Shaping a minibinder for a head-tail adaptor protein

The target is a head-tail adaptor protein from the Terrabacteria group, or possibly one domain of it. The site combines a helix near its N-terminus, several strands and a loop, with aromatic and aliphatic side chains lying beside charged ones.

Target sequence: MGYFTNLLTQRAVLKTVNGSDSDGRPNIIALDEIDCRIEFKHSLTVNSQGQELTSSGRLYTESVVKVDDILEIKDKEFKVINVNPYYPLADSICAVNEVYFA

Starting minibinder, 73 residues long: SRPNKFIDMLDEFMGIFFDDGDFDDAAKALGFLAEYLPVDKDKVKKIMRKFLARAKKIPGVDSLIKGFEEALN

In silico complex, binder last:
């Protein structure tokens, strides 16, 4: 159960990726519809190695998302470039994941 | 730090909730923000000052708002 009732009212398809296939394309192992809140705007994000990356947008979701997964939003595919989990102070359960895509 | 990033997220979410008229979620966000007052008083106060007038319009949170007003003084 989410913490915020009316935050995650949009839908996207998460394509879970596990490595690459024989052609070098992403090896998609699952397709799931996820509840999210999507914001399309260019922004800068910094990964754990300090590299500055430019995103096409970000979304919030309670679903598990990994870097290099693919998001399908309306008819377009985007690659996940960074994931920031957020935890409330008194709870070990992740409240939401902030996902940057390009 | 992890607590400061969550406070930043609450700042952003409160903007969304008040703009959408989602007072139930705004109240939940205020409740979370109150928990962070001892963690980073100045940052929480700054966010609360930003939203206080709009937060006073939420039914059922008068005691929470009074607590924030006392902390701001």
């Amino acid at each position: 159960m989410g913490y915020f009732t009316n935050l995650l009212t949009q839908r996207a398809v998460l394509k879970t990726v596990n490595g690459s296939d024989s052609d070098g394309r992403p090896n998609i192992i699952a397709l799931d519809e996820i509840d999210c809140r999507i914001e399309f705007k260019h922004s800068l994000t910094v990964n754990s190695q300090g590299q500055e990356l430019t995103s096409s947008g970000r979304l919030y979701t309670e679903s598990v998302v990994k870097v290099d997964d693919i998001l399908e939003i309306k008819d377009k595919e985007f690659k996940v470039i960074n994931v920031n989990p957020y935890y409330p102070l008194a709870d070990s359960i992740c409240a939401v994941n902030e996902v940057y895509f390009a | 730090s992890r607590p400061n990033k969550f406070i930043d997220m609450l700042d952003e979410f409160m903007g969304i909730f008040f703009d959408d008229g989602d007072f139930d979620d705004a109240a939940k966000a205020l409740g979370f923000l109150a928990e962070y007052l001892p963690v980073d008083k100045d940052k929480v106060k700054k966010i609360m000052r930003k939203f206080l007038a709009r937060a006073k319009k939420i039914p059922g949170v008068d005691s929470l708002i009074k607590g924030f007003e006392e902390a701001l003084n």

All structures and binding effects here are computed rather than measured. Each candidate is compared with the parent sequence, meaning the best design up to that point.

The first candidate is Lys5Met+Met9Leu, in the binder's first helix. Both original residues lean on target Tyr86, and Met9 also meets target Val96. This variant is predicted to bind worse. It has no reliable pose, so the loss cannot be traced to either substitution.

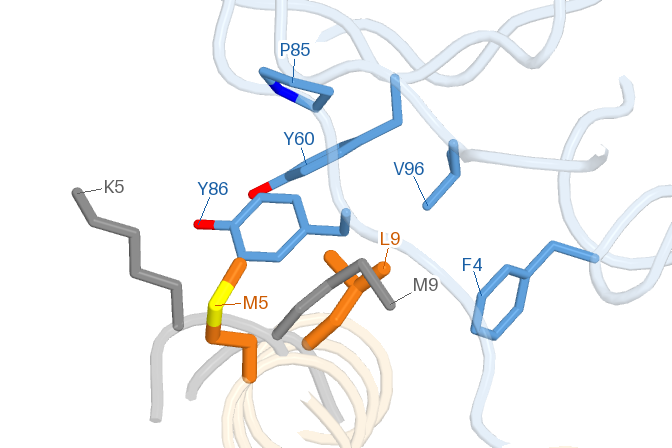
Lys5Met+Met9Leu near target Tyr86 and Val96, with old side chains gray, new ones orange and target residues blue. Throughout, dashed lines are the polar contacts of just the one model drawn; some don't hold up in repeat predictions, and the text doesn't count them.

Asp25Glu lengthens a second-helix residue that touches target Phe4 and Thr5 and hydrogen-bonds to the backbone of Thr5 and Asn6. It would seem to leave predicted affinity lower. The longer side chain may fit poorly, but the pose is too uncertain to tell.

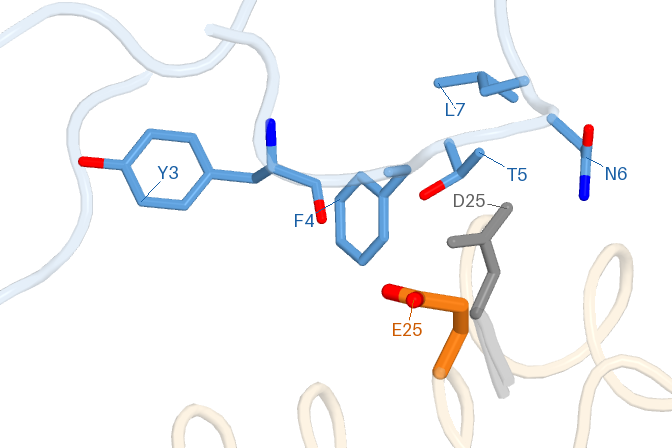
Asp25Glu overlaid on the parent pose, beside target Phe4, Thr5 and Asn6.

Glu12Ser replaces a first-helix glutamate that forms a salt bridge with target Arg58 and a hydrogen bond with Tyr60, close to the target's Glu39. According to the prediction, the binder becomes far better at holding the target, and this is the new parent sequence. Serine only grazes Arg58 and Tyr60, but the pose shifts, bringing binder Phe6 and Met9 onto target Phe4. Relief of repulsion from Glu39, along with the repacking, probably outweighs the lost bonds.

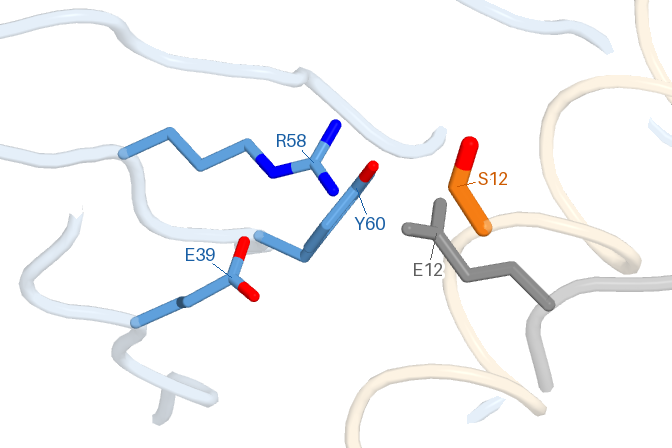
Glu12Ser with target Glu39, Arg58 and Tyr60.

Pro3Phe+Lys5Ile alters the start of the first helix, where the proline rests on target Leu89 and the lysine on Tyr86. The modelled consequence for complex formation is a large loss. No dependable pose emerges to explain it.

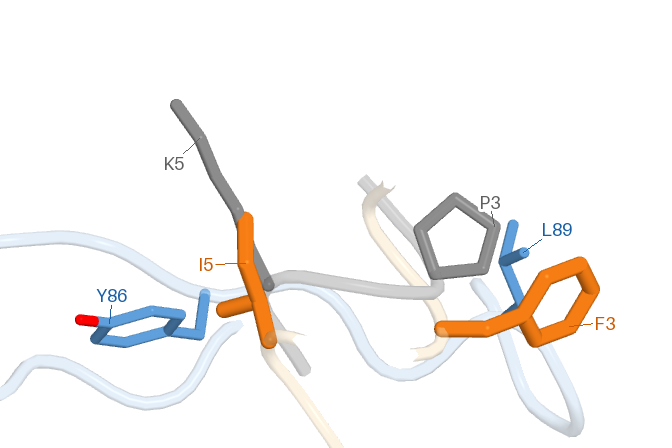
Pro3Phe+Lys5Ile with target Tyr86 and Leu89.

Tyr36Val swaps a second-helix tyrosine that lies against target Leu89 and hydrogen-bonds to its backbone. Computed against the parent sequence, the outcome is negative for binding. Valine keeps no consistent contact with the target, presumably lacking both the reach and the hydroxyl.

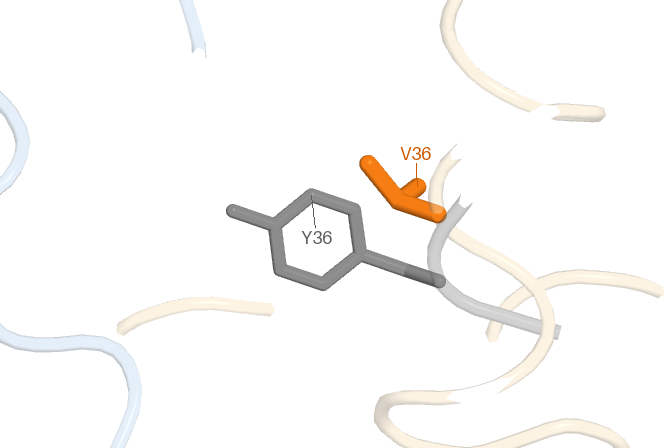
Tyr36Val, with the old binder overlaid on the new pose.

Met9Trp changes a residue nestled among target Phe4, Tyr60, Tyr86 and Val96. Predicted affinity goes down sharply. The pose is uncertain, but a rigid indole may be too large for a space that accepts flexible methionine.

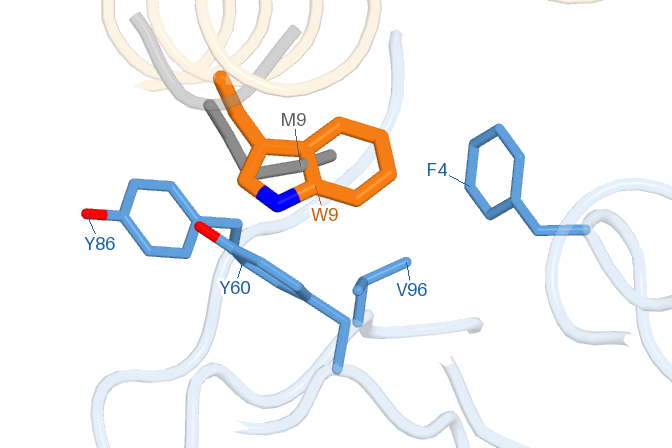
Met9Trp among target Phe4, Tyr60, Tyr86 and Val96.

In Arg2Met+Ile16Asn, both on the first helix, the original arginine touches target Tyr87 and the isoleucine touches target Glu39 and Tyr60. For this variant, the modelled interface binds far worse. Methionine keeps the Tyr87 contact, while asparagine stays by Glu39, hydrogen-bonds to target Arg37 and leaves Tyr60. Lost nonpolar cover on that ring is a plausible cause, though neither substitution is tested alone.

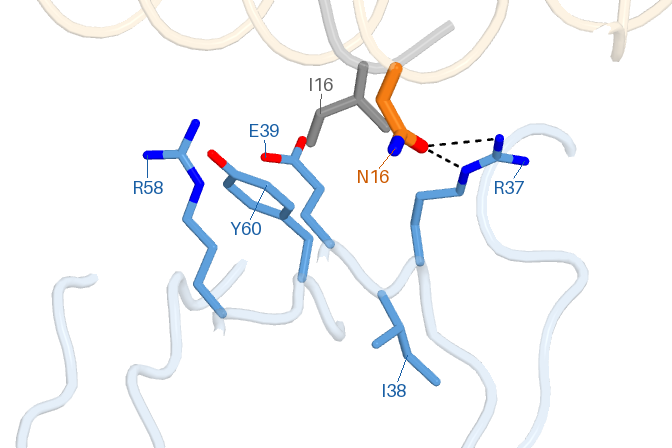
Ile16Asn with target Arg37, Glu39 and Tyr60.

Lys5Tyr puts a ring where lysine lies along target Tyr86. It would seem to leave computed affinity much lower. The tyrosine hardly reaches Tyr86, and binder Leu10 and Phe13 lose target Phe4. Lysine's flexible chain may simply follow this surface better.

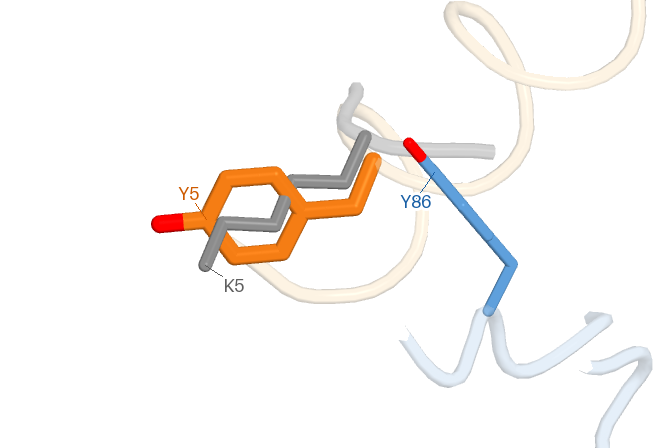
Lys5Tyr beside target Tyr86.

Pro3Phe now comes alone, replacing the proline against target Leu89. According to the prediction, it makes the binder worse at holding the target. Phenylalanine still touches Leu89, so the contacts do not explain the decline.

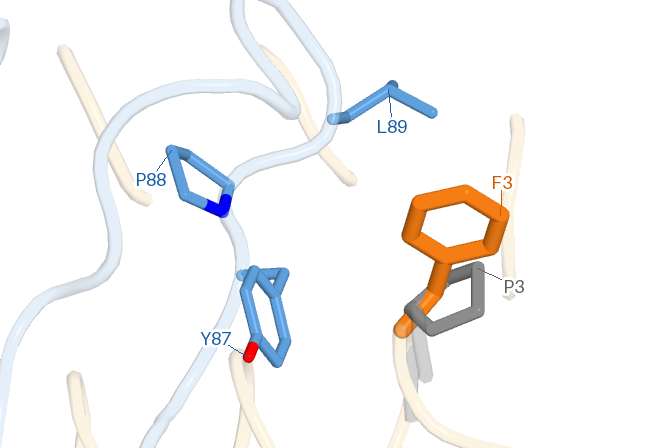
Pro3Phe near target Tyr87, Pro88 and Leu89.

Phe17Val+Phe32Val removes a ring from each of the two contacting helices. Binder Phe17 meets target Leu7 and Arg37, and binder Phe32 meets target Tyr3, Phe4 and Leu7. The predicted consequence for complex formation is a gain, and both substitutions join the parent sequence. Val17 only brushes Arg37 and Val32 keeps Tyr3, while binder Phe6 gains target Val96. Less bulk may let the helices settle better, but the credit belongs to the pair.

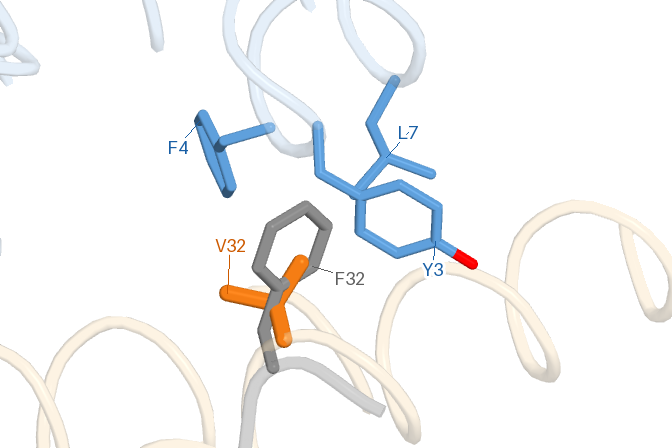
Phe32Val with target Tyr3, Phe4 and Leu7.

Phe6Tyr+Ile16Val changes a first-helix ring that contacts target Tyr86, Tyr87, Pro88 and Val96, and an isoleucine against target Arg37, Glu39 and Tyr60. Computed against the parent sequence, the outcome is strongly negative. Tyrosine hydrogen-bonds to the Tyr87 backbone but loses Pro88 and Val96, and valine retains only Glu39. The new bond apparently cannot repay the packing lost across both positions.

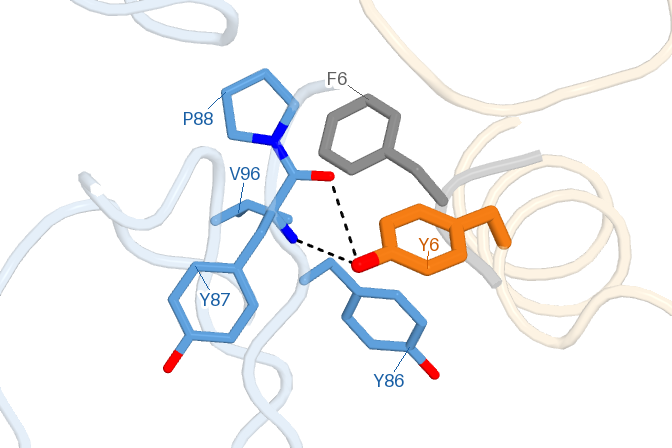
Phe6Tyr with target Tyr86, Tyr87, Pro88 and Val96.

Asp25Thr replaces an aspartate that by now touches target Leu7 and forms a salt bridge with target Arg37. Predicted affinity goes up, and the substitution is carried forward. Threonine keeps Leu7 and gives up the salt bridge, while binder Asp22 settles against Arg37. A short, uncharged side chain probably suits the neighbouring leucine better than either acid.

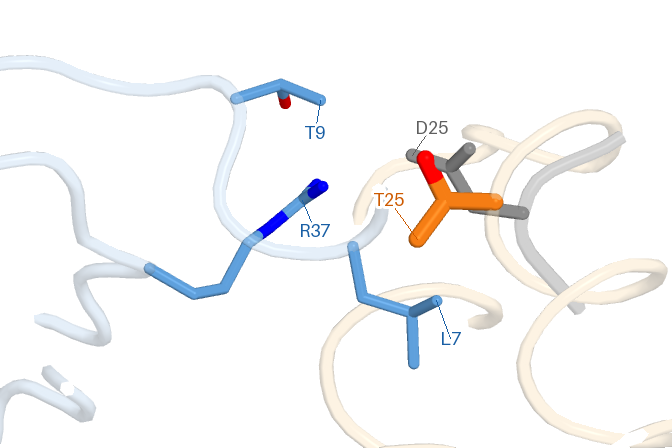
Asp25Thr with target Leu7, Thr9 and Arg37.

Phe13Trp enlarges a first-helix ring surrounded by target Phe4, Leu7, Arg37 and Tyr60. The resulting interface is predicted to bind far worse. Tryptophan has the same partners, so the contacts give no explanation, although crowding is possible.

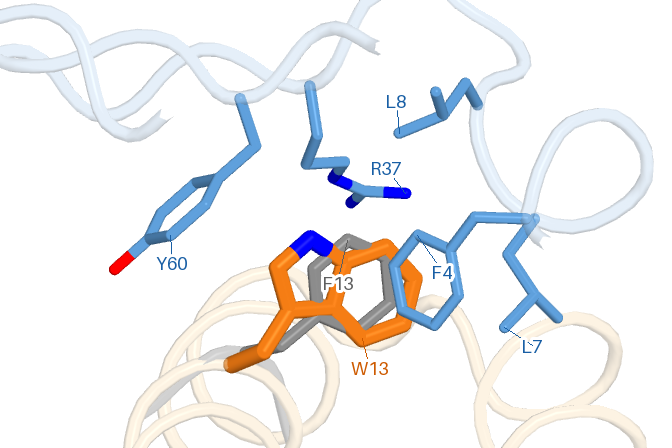
Phe13Trp among target Phe4, Leu7, Arg37 and Tyr60.

Met9Ala trims the side chain that reaches target Phe4, Tyr60, Tyr86 and Val96. It would seem to leave modelled affinity about where it was, and the parent sequence keeps methionine. Alanine touches only Tyr86, but binder Ala29 and Tyr36 pick up target Leu7 and Tyr3, respectively. These contacts may compensate, and the position appears to tolerate spare room better than bulk.

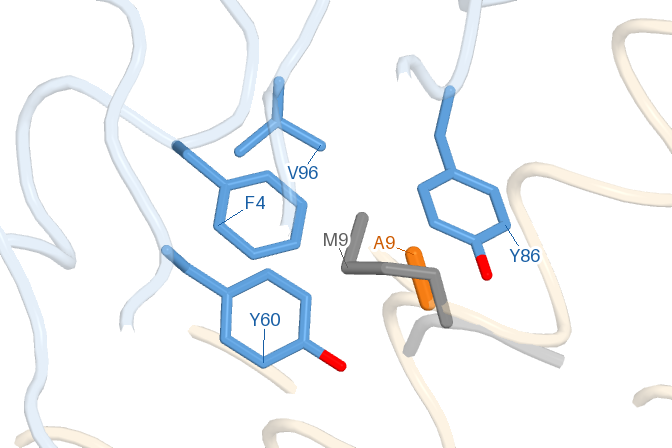
Met9Ala with target Phe4, Tyr60, Tyr86 and Val96.

Thr25Glu+Val32Tyr changes second-helix residues that rest on target Leu7 and Tyr3, respectively. According to the prediction, the binder becomes much worse at holding the target. Glutamate scarcely meets Leu7, tyrosine stays on Tyr3, and the pose shifts, pulling binder Arg2 and Pro3 off target Tyr87 and Leu89. Together, the larger side chains may tilt the binder away from that loop.

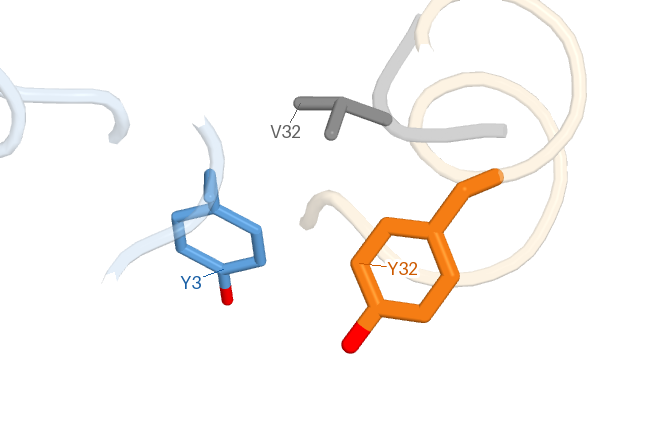
Val32Tyr beside target Tyr3, with the old binder overlaid on the new pose.

Met9Val+Ala29Met alters the methionine among target Phe4, Tyr60, Tyr86 and Val96, and a second-helix alanine that just reaches target Leu7. Predicted affinity falls steeply. Valine keeps only Tyr60 and Tyr86, while the new methionine presses on Leu7. Since alanine is tolerated at position 9, valine's branching or the bulk at position 29 is a likelier cause than lost contacts alone.

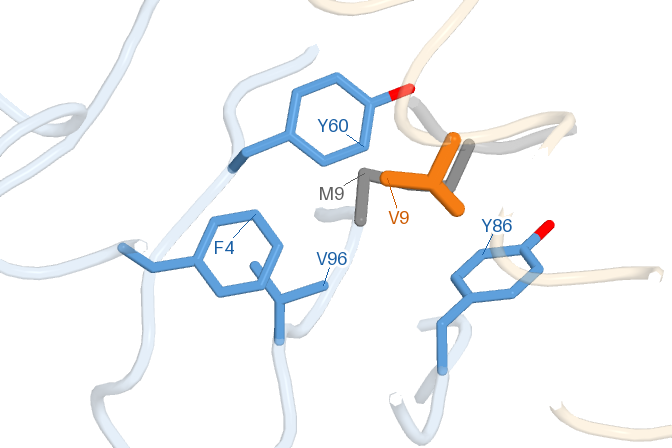
Met9Val with target Phe4, Tyr60, Tyr86 and Val96.

The best design overall is Glu12Ser+Phe17Val+Asp25Thr+Phe32Val. It is predicted to bind far better than the start, with a confidently modelled interface.

Final sequence: SRPNKFIDMLDSFMGIVFDDGDFDTAAKALGVLAEYLPVDKDKVKKIMRKFLARAKKIPGVDSLIKGFEEALN

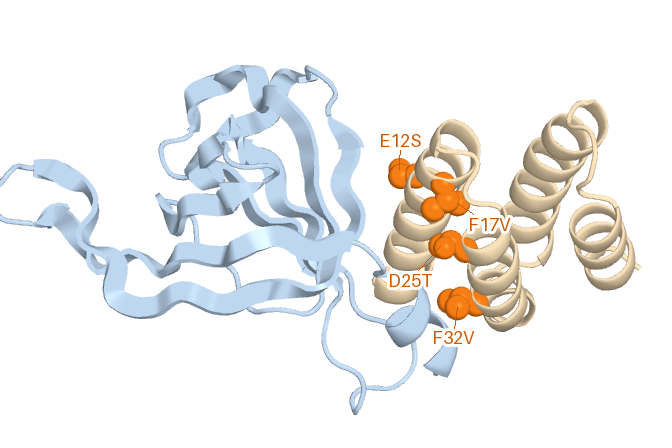
The final complex, with the target pale blue, the binder pale orange and side chains that differ from the start as orange spheres.

The predictions favor a binder with a nonpolar face along its first helix. Binder Phe6 bridges target Phe4, Val96 and Tyr86 through Pro88; binder Phe13 sits among target Phe4, Leu7, Arg37 and Tyr60; and binder Ile16 covers target Tyr60. Binder Met9 lies between the two phenylalanines, though alanine does about as well. At one edge, binder Lys5 follows target Tyr86 while binder Pro3 and Tyr36 hold target Leu89. At the other, binder Asp20 and Asp22 pair with target Arg37.

Around that face, the predictions favor small, uncharged side chains: serine at binder position 12, threonine at 25, and valines at 17 and 32 taken together. They argue against acids at 12 or 25, aromatic rings at 3 or 5, tryptophan at 9 or 13, and shortening Tyr36 to valine.